Target, an MSMEG_6728 family protein from Actinomycetes: MQTFLPVPDLRASARALDSKRLGKQRIETLQIMRALTVPGYGWQHHPAVRMWRGYRPAVMAYQRETCDAWTDRGYADTCLEKTEAALALDPEDAAR

Starting binder, a nanobody (VHH): EVQLVESGGGLVQAGGSLRLSCVASGITKMSSNMAWYRQPPGNERDWVATILSTTTKYADSVKGRFTVSRDNAKNTLYLQMNSLEPEDTATYYCWDYSRVIWGQGTLVTVSS

Computed backbone of the complex, before any changes:
Amino acid sequence: MQTFLPVPDLRASARALDSKRLGKQRIETLQIMRALTVPGYGWQHHPAVRMWRGYRPAVMAYQRETCDAWTDRGYADTCLEKTEAALALDPEDAAR
Amino acid sequence: EVQLVESGGGLVQAGGSLRLSCVASGITKMSSNMAWYRQPPGNERDWVATILSTTTKYADSVKGRFTVSRDNAKNTLYLQMNSLEPEDTATYYCWDYSRVIWGQGTLVTVSS
């Protein structure tokens, strides 16, 4: 399991990952956002989900950096839009 | 730097209409997923409406009265507000889900 521990510079953190890890990180970040916003999602006790509870804007900001790094390397990405849609499922807390 | 700038707020009588605009500057293309929020005086920021690439969603309190839309050619998000009530008085903010940024806000005051 890759770590999602927050770092002071989200852009630098995303771009330090090799492509295999970066690809996996985008998928895991989507799963964390779904666990935060979709009732009954299966990751609710996952350590990464607990770490990010209450920090949805930061999760989204990190996902933007990982997905931008991915596309800058020439890969196609669908995780960014899916993560945005997951964030939008609970709009009352989306900016918190 | 990317900024969201709201406009179109003002004083309006109950039952009236206003259209708010949110222009994204510093970029050529507004994000597909945007929202409107509002902050009534002395209260927390409340969600109003969300526009996603294929759907729109509204808070129950504004459903049927407010319509969110966008004009991609003008890089502008709109909120059409009809049948305004005094309870709609608030500072209205546009929100970019992807960039995680707020606009500065535009004040709407609805008098009875």

The site on the target comprises helical residues P57, M60, A61, R64, L80, E81, E84, A85, L87 and A88, and loop residues P91, E92, A94, A95 and R96. Numbering runs sequentially along each chain rather than following an antibody scheme. All structures and binding changes here are computed, not measured.

At the start, the binder's CDR1 residue N33 hydrogen-bonds to target E84, and CDR2 residue L52 rests on A88. In CDR3, Y97 covers target L87 and A88, S98 hydrogen-bonds to R64 and E84, R99 lies beside the like-charged R64, and V100 meets P57 and M60. Binder W95 and framework residues Y37, E44, W47 and W102 engage the target loop. Each candidate is built on the parent, the best design so far, and compared with it.

Should N33V+T50Y+V100Q be made, predicted recognition of the target improves. Binder V33 trades the asparagine's hydrogen bond to target E84 for packing against it. In CDR2, T50 only grazes target P91, whereas the larger Y50 reaches A88. Q100 keeps the valine's contacts with target P57 and M60. Binder S32 also gains target E81, and Y97 gains A94. Fuller packing may explain the gain, though no single replacement can take the credit. This candidate becomes the parent.

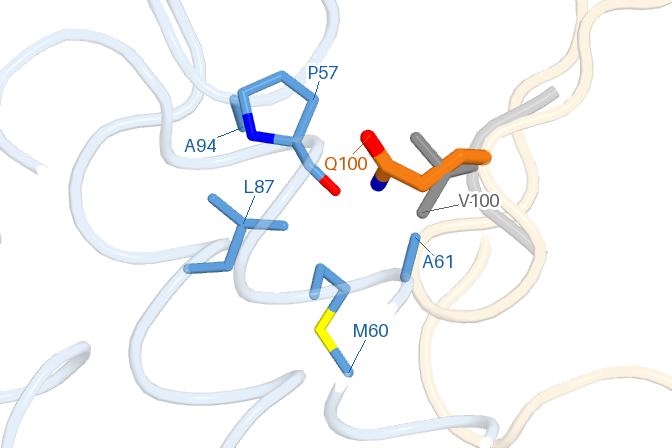
V100Q near target P57, M60, A61, L87 and A94, with the old side chain gray, the new one orange and target residues blue. The close-ups each come from a single predicted structure, whose polar contacts are dashed; the discussion ignores those that don't recur across predictions.

Judged against the parent, the S31E variant's modelled hold on the target is far looser. Binder S31 in CDR1 hydrogen-bonds to target R64, while the variant has no reliable placement. Glutamate could in principle pair with arginine, but may be too long here, with the target's acidic E84 also nearby.

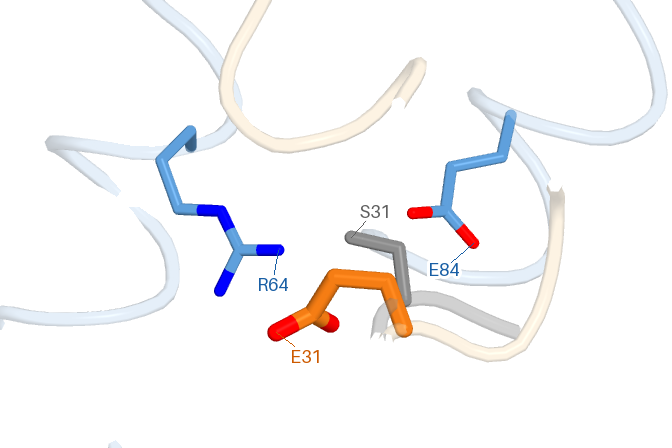
S31E laid onto the parent's pose, with target R64 and E84.

Predicted affinity (S32D): a steep decline from the parent. Binder S32, also in CDR1, sits against target E81. With aspartate, the model settles on no convincing complex. A carboxylate next to target E81 and E84 plausibly brings repulsion as well as extra bulk.

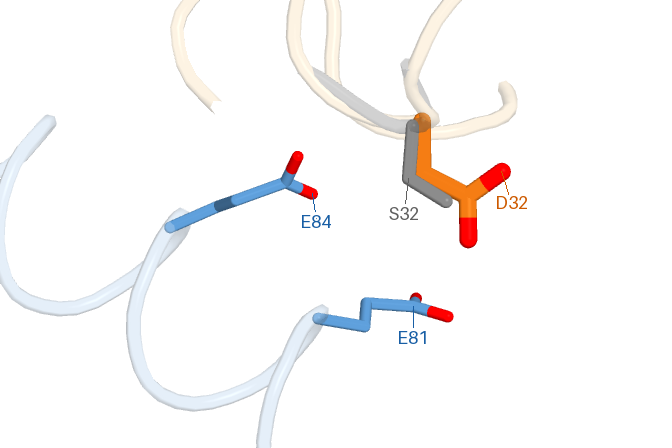
S32D laid onto the parent's pose, with target E81 and E84.

If the binder is given W95P, it is expected to bind much worse. The tryptophan lies against target A95, and the proline variant cannot be placed with confidence. Proline removes a broad aromatic face and constrains the backbone at the base of CDR3, and either could matter.

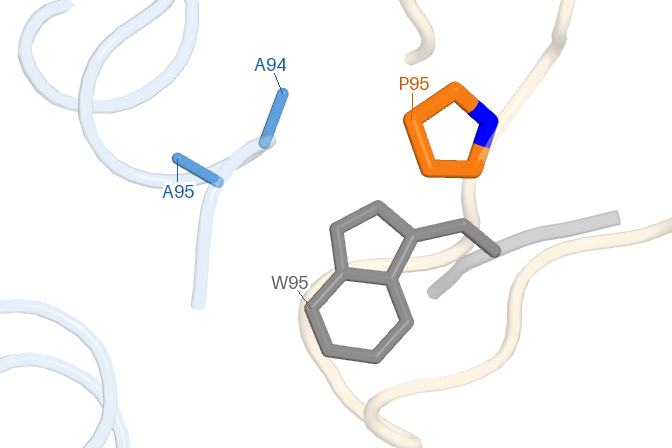
W95P beside target A94 and A95.

In our computational screen, Y97E is predicted to weaken binding sharply. Binder Y97 spans target E84, L87, A88 and A94, and no dependable pose remains once it is replaced. This mostly nonpolar patch probably suits a ring far better than a charge that would be buried beside E84.

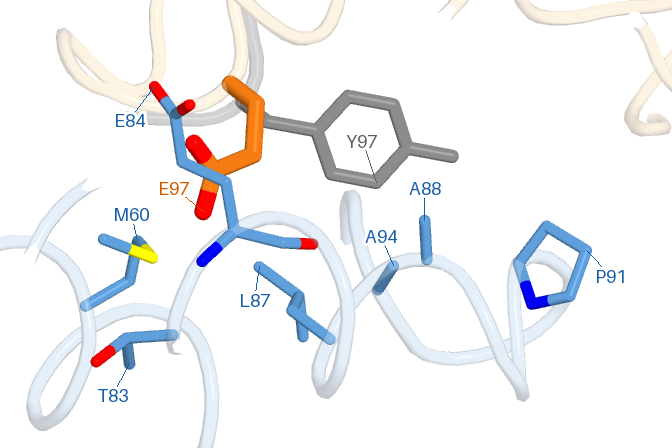
Y97E laid onto the parent's pose, with target residues including E84, L87, A88 and A94.

Assuming the binder acquires S98P, the modelled complex is much less stable. Binder S98 hydrogen-bonds to target R64 and nestles against L80 and E84. The variant's position on the target is uncertain. Proline has neither a hydroxyl nor a backbone NH, and may also bend CDR3 out of shape.

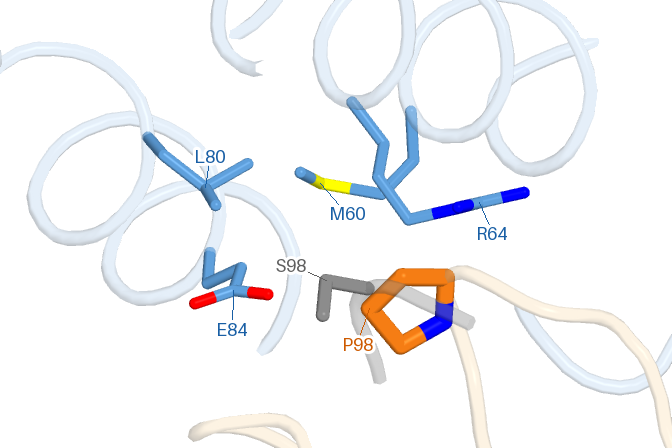
S98P among target M60, R64, L80 and E84.

Should S32R be made, predicted recognition deteriorates severely. The contact between binder S32 and target E81 gives way to an unresolved docking. Arginine ought to complement the target's glutamates, so its failure alongside aspartate suggests that size matters more than charge here.

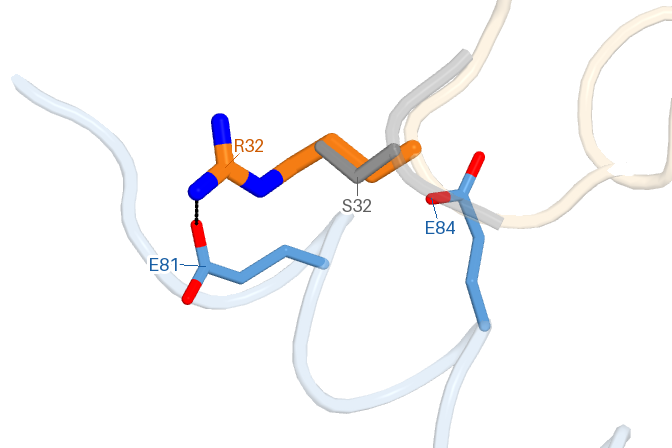
S32R beside target E81 and E84.

Against the parent, the S31N variant's computed grip is far looser. Binder N31 still touches target R64 but loses the serine's hydrogen bond. Binder S98 also loses its bond to R64, while S32 leaves target E81 and Q100 leaves M60. Even a modestly larger side chain seems to unsettle both CDR1 and CDR3.

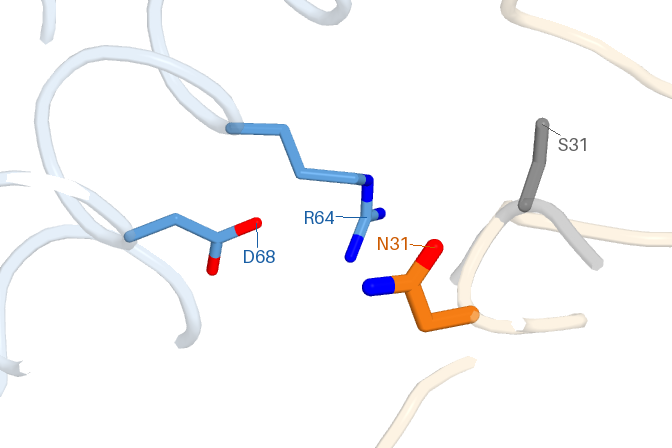
S31N with the parent laid onto the new pose, near target R64 and D68.

Predicted affinity (S32L): a large drop from the parent. Where serine fits against target E81, leucine yields no trustworthy pose. Acidic, basic and nonpolar replacements all fail at binder position 32, and all are larger than serine, which points to limited room.

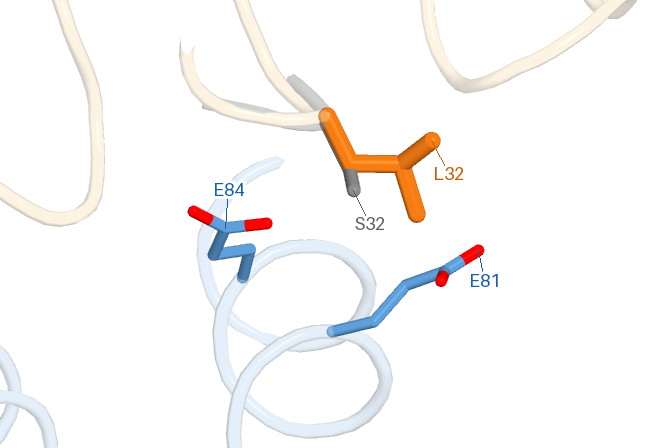
S32L laid onto the parent's pose, with target E81 and E84.

Given Y97F, the binder is expected to bind the target better. The ring still covers target E84, L87, A88 and A94. Elsewhere, binder S32 gains a hydrogen bond to target E81, and W47 gains a backbone hydrogen bond to E92. Dropping the hydroxyl may let the interface settle slightly differently in this background. Y97F is carried forward.

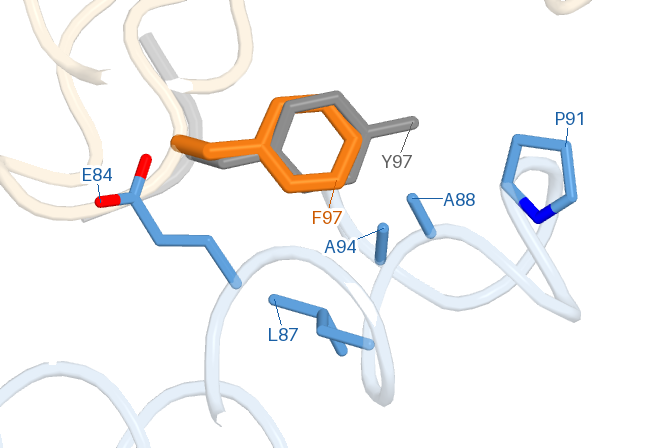
Y97F against target E84, L87, A88, P91 and A94.

In our screen, V33P+Y50F+R99G is predicted to weaken binding greatly. In the parent, V33 packs against target E84 and makes a backbone hydrogen bond to it, Y50 covers A88 and P91, and R99 leans on R64. The variant docks differently: P33 meets target W52, F50 meets target M51, W52 and Y55, and G99 has no consistent partner. Proline's missing backbone NH is one possible cause, but the three effects cannot be separated.

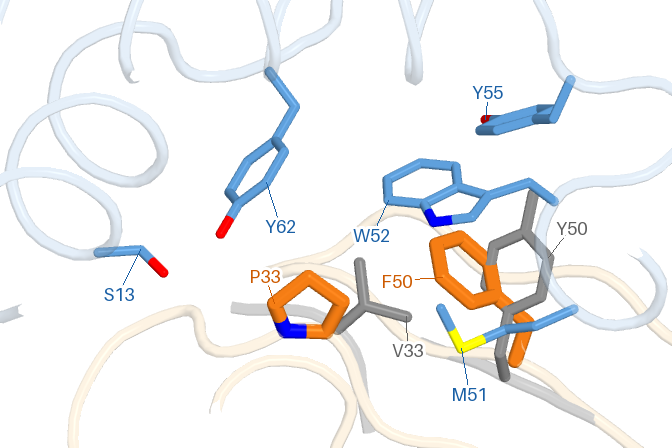
Y50F and V33P with the parent laid onto the new pose, near target S13, M51, W52, Y55 and Y62.

With S31T+S32F+Y50N, the complex is predicted to be far less stable. Binder T31 hydrogen-bonds to target R64, where this parent's S31 only brushes E84, and S98 gains a bond to E84. F32 keeps the packing on target E81 and the backbone bond to E84, but loses the hydrogen bond to E81. N50 scarcely reaches target A88 and P91, and binder L52 leaves E81. The new bonds apparently do not offset these losses.

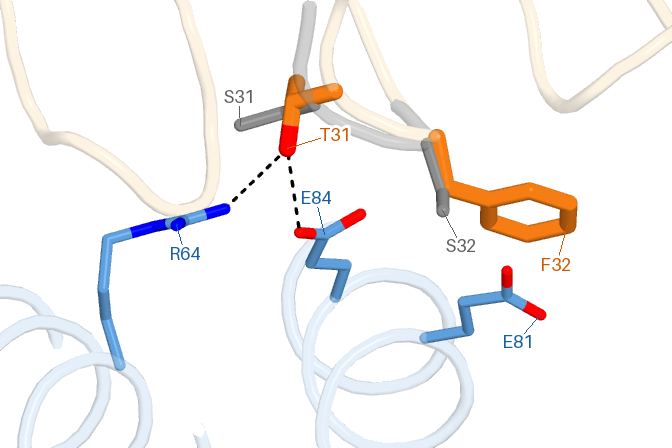
S32F and S31T near target R64, E81 and E84.

Should Y50H+F97Y+R99K be made, predicted recognition falls steeply. The smaller H50 keeps target A88 but loses P91, while Y97 and K99 retain their predecessors' contacts. The bonds that arrived with Y97F, from binder S32 to target E81 and from W47 to E92, disappear. So does a like-charge approach between binder D46 and target E92, evidently without making up the loss. No one replacement can be singled out.

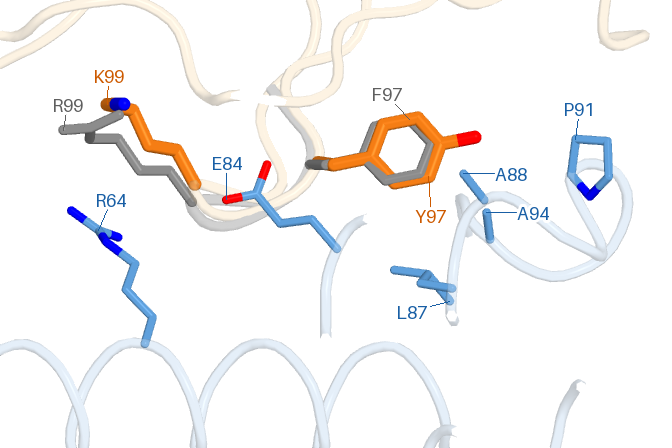
F97Y and R99K with target R64, E84, L87, A88, P91 and A94.

Judged against the parent, the V33T variant's modelled hold is looser. Threonine keeps valine's packing and backbone bond with target E84 and adds another hydrogen bond to it, but binder S32 loses its bond to E81. The two side chains are similar in shape, so a nonpolar group may be preferable here even with an acid in reach.

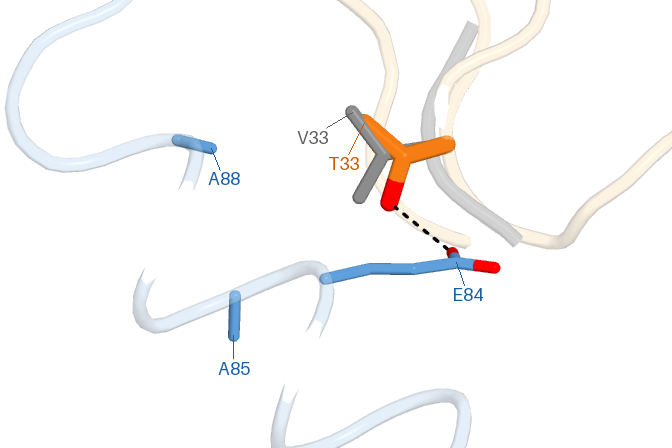
V33T beside target E84, A85 and A88.

Predicted affinity (W95F): an improvement over the parent. Phenylalanine keeps the contact with target A95. Binder Y37 loses its own contact with A95, while Q100 gains a hydrogen bond to the backbone of target A94. The smaller ring may let CDR3 sit more snugly against the loop while retaining the aromatic face that proline lacks. This candidate becomes the parent.

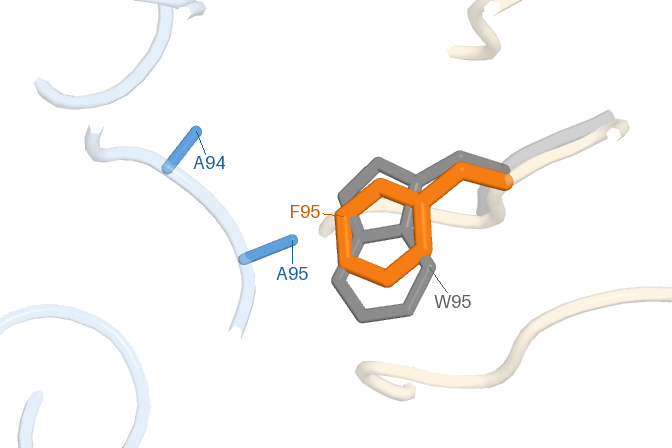
W95F beside target A94 and A95.

If given F95W+F97Y+Q100A, the binder is predicted to bind much worse. In the parent, F95 touches target A95, F97 covers L87, A88 and A94, and Q100 joins P57 and M60 to the A94 backbone. The variant finds no credible pose. It differs from the first candidate, which does dock, only by Q100A, so alanine is probably too small for this position.

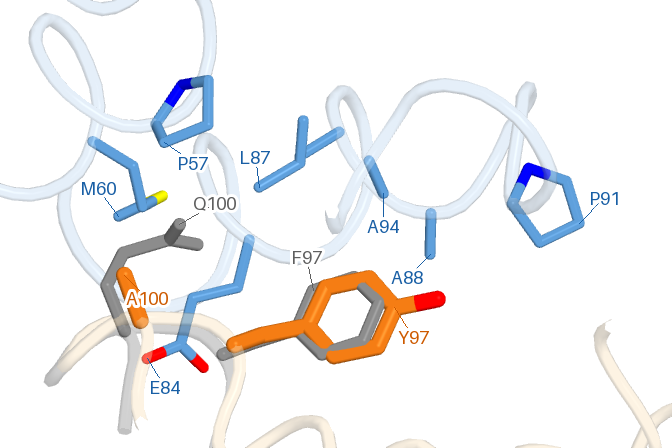
F97Y and Q100A with target residues including P57, M60, L87, A88 and A94.

In our screen, L52G is predicted to weaken binding substantially. Binder L52 lies across target E81 and A85, whereas glycine hardly reaches E81. Binder S53 gains hydrogen bonds to E81 and F97 gains contact with E84, but S32 loses its bond to E81. Lost packing and a more flexible CDR2 likely outweigh the additions.

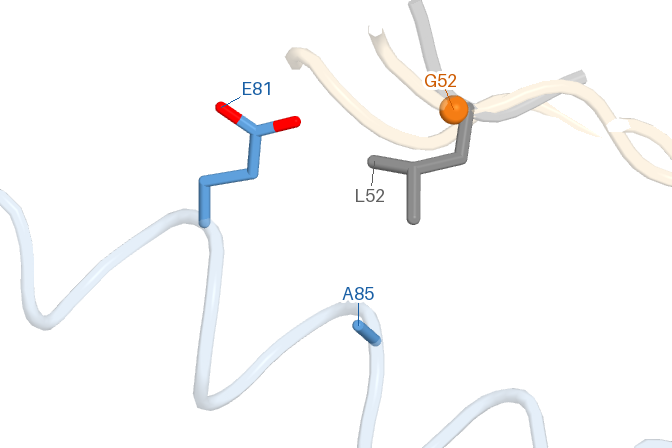
L52G beside target E81 and A85.

Assuming the binder acquires F97Y, the modelled complex is about as stable as before. Both rings cover target L87, A88 and A94. The earlier advantage of phenylalanine therefore seems to depend on context, since position 95 now holds phenylalanine too. The parent is kept.

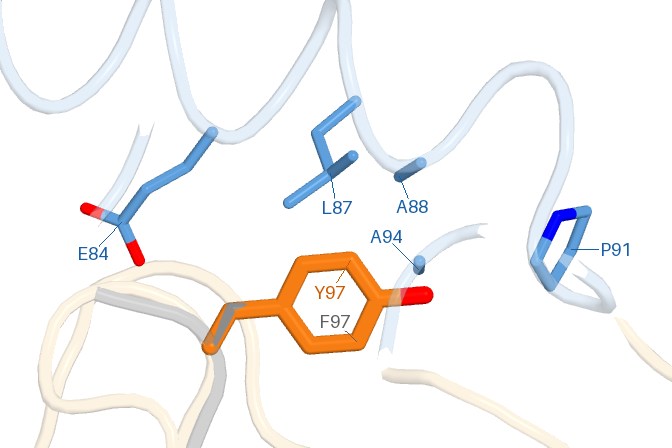
F97Y against target E84, L87, A88, P91 and A94.

The best design carries N33V+T50Y+W95F+Y97F+V100Q. Its interface is confidently modelled, and it is predicted to bind far better than the starting nanobody.

Final sequence: EVQLVESGGGLVQAGGSLRLSCVASGITKMSSVMAWYRQPPGNERDWVAYILSTTTKYADSVKGRFTVSRDNAKNTLYLQMNSLEPEDTATYYCFDFSRQIWGQGTLVTVSS

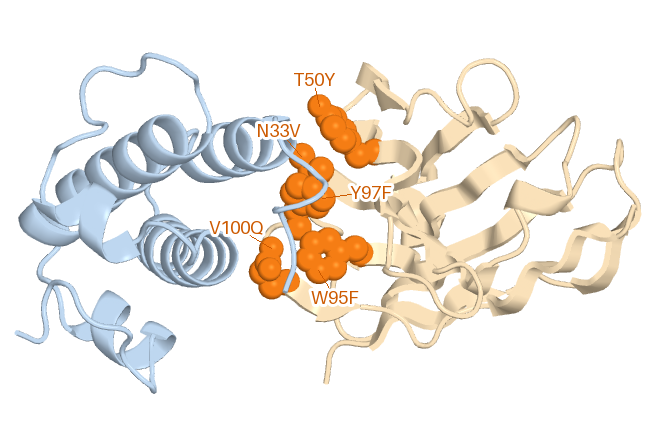
The final complex, with the target pale blue, the binder pale orange and side chains that differ from the start as orange spheres.

The predictions favor aromatic cover for the target's nonpolar surface: binder Y50 on A88 and P91, phenylalanine or tyrosine at 97 on L87, A88 and A94, and phenylalanine at 95 on A95. Framework Y37, W47 and W102 support this along the target loop. Binder position 100 needs enough side chain to reach target P57 and M60, and glutamine can also bond to the A94 backbone.

Around the target's charged R64, E81 and E84, the predictions favor small serines at binder positions 31, 32 and 98, with nonpolar V33 and L52 alongside. R99 remains despite its like charge with target R64, and its replacements are tested only in combination. The changes to avoid are larger side chains at 31 or 32, an acid at 97, proline at 95 or 98, and stripping down 52 or 100. An added hydrogen bond does not by itself improve predicted binding, particularly when packing or a neighboring bond is lost.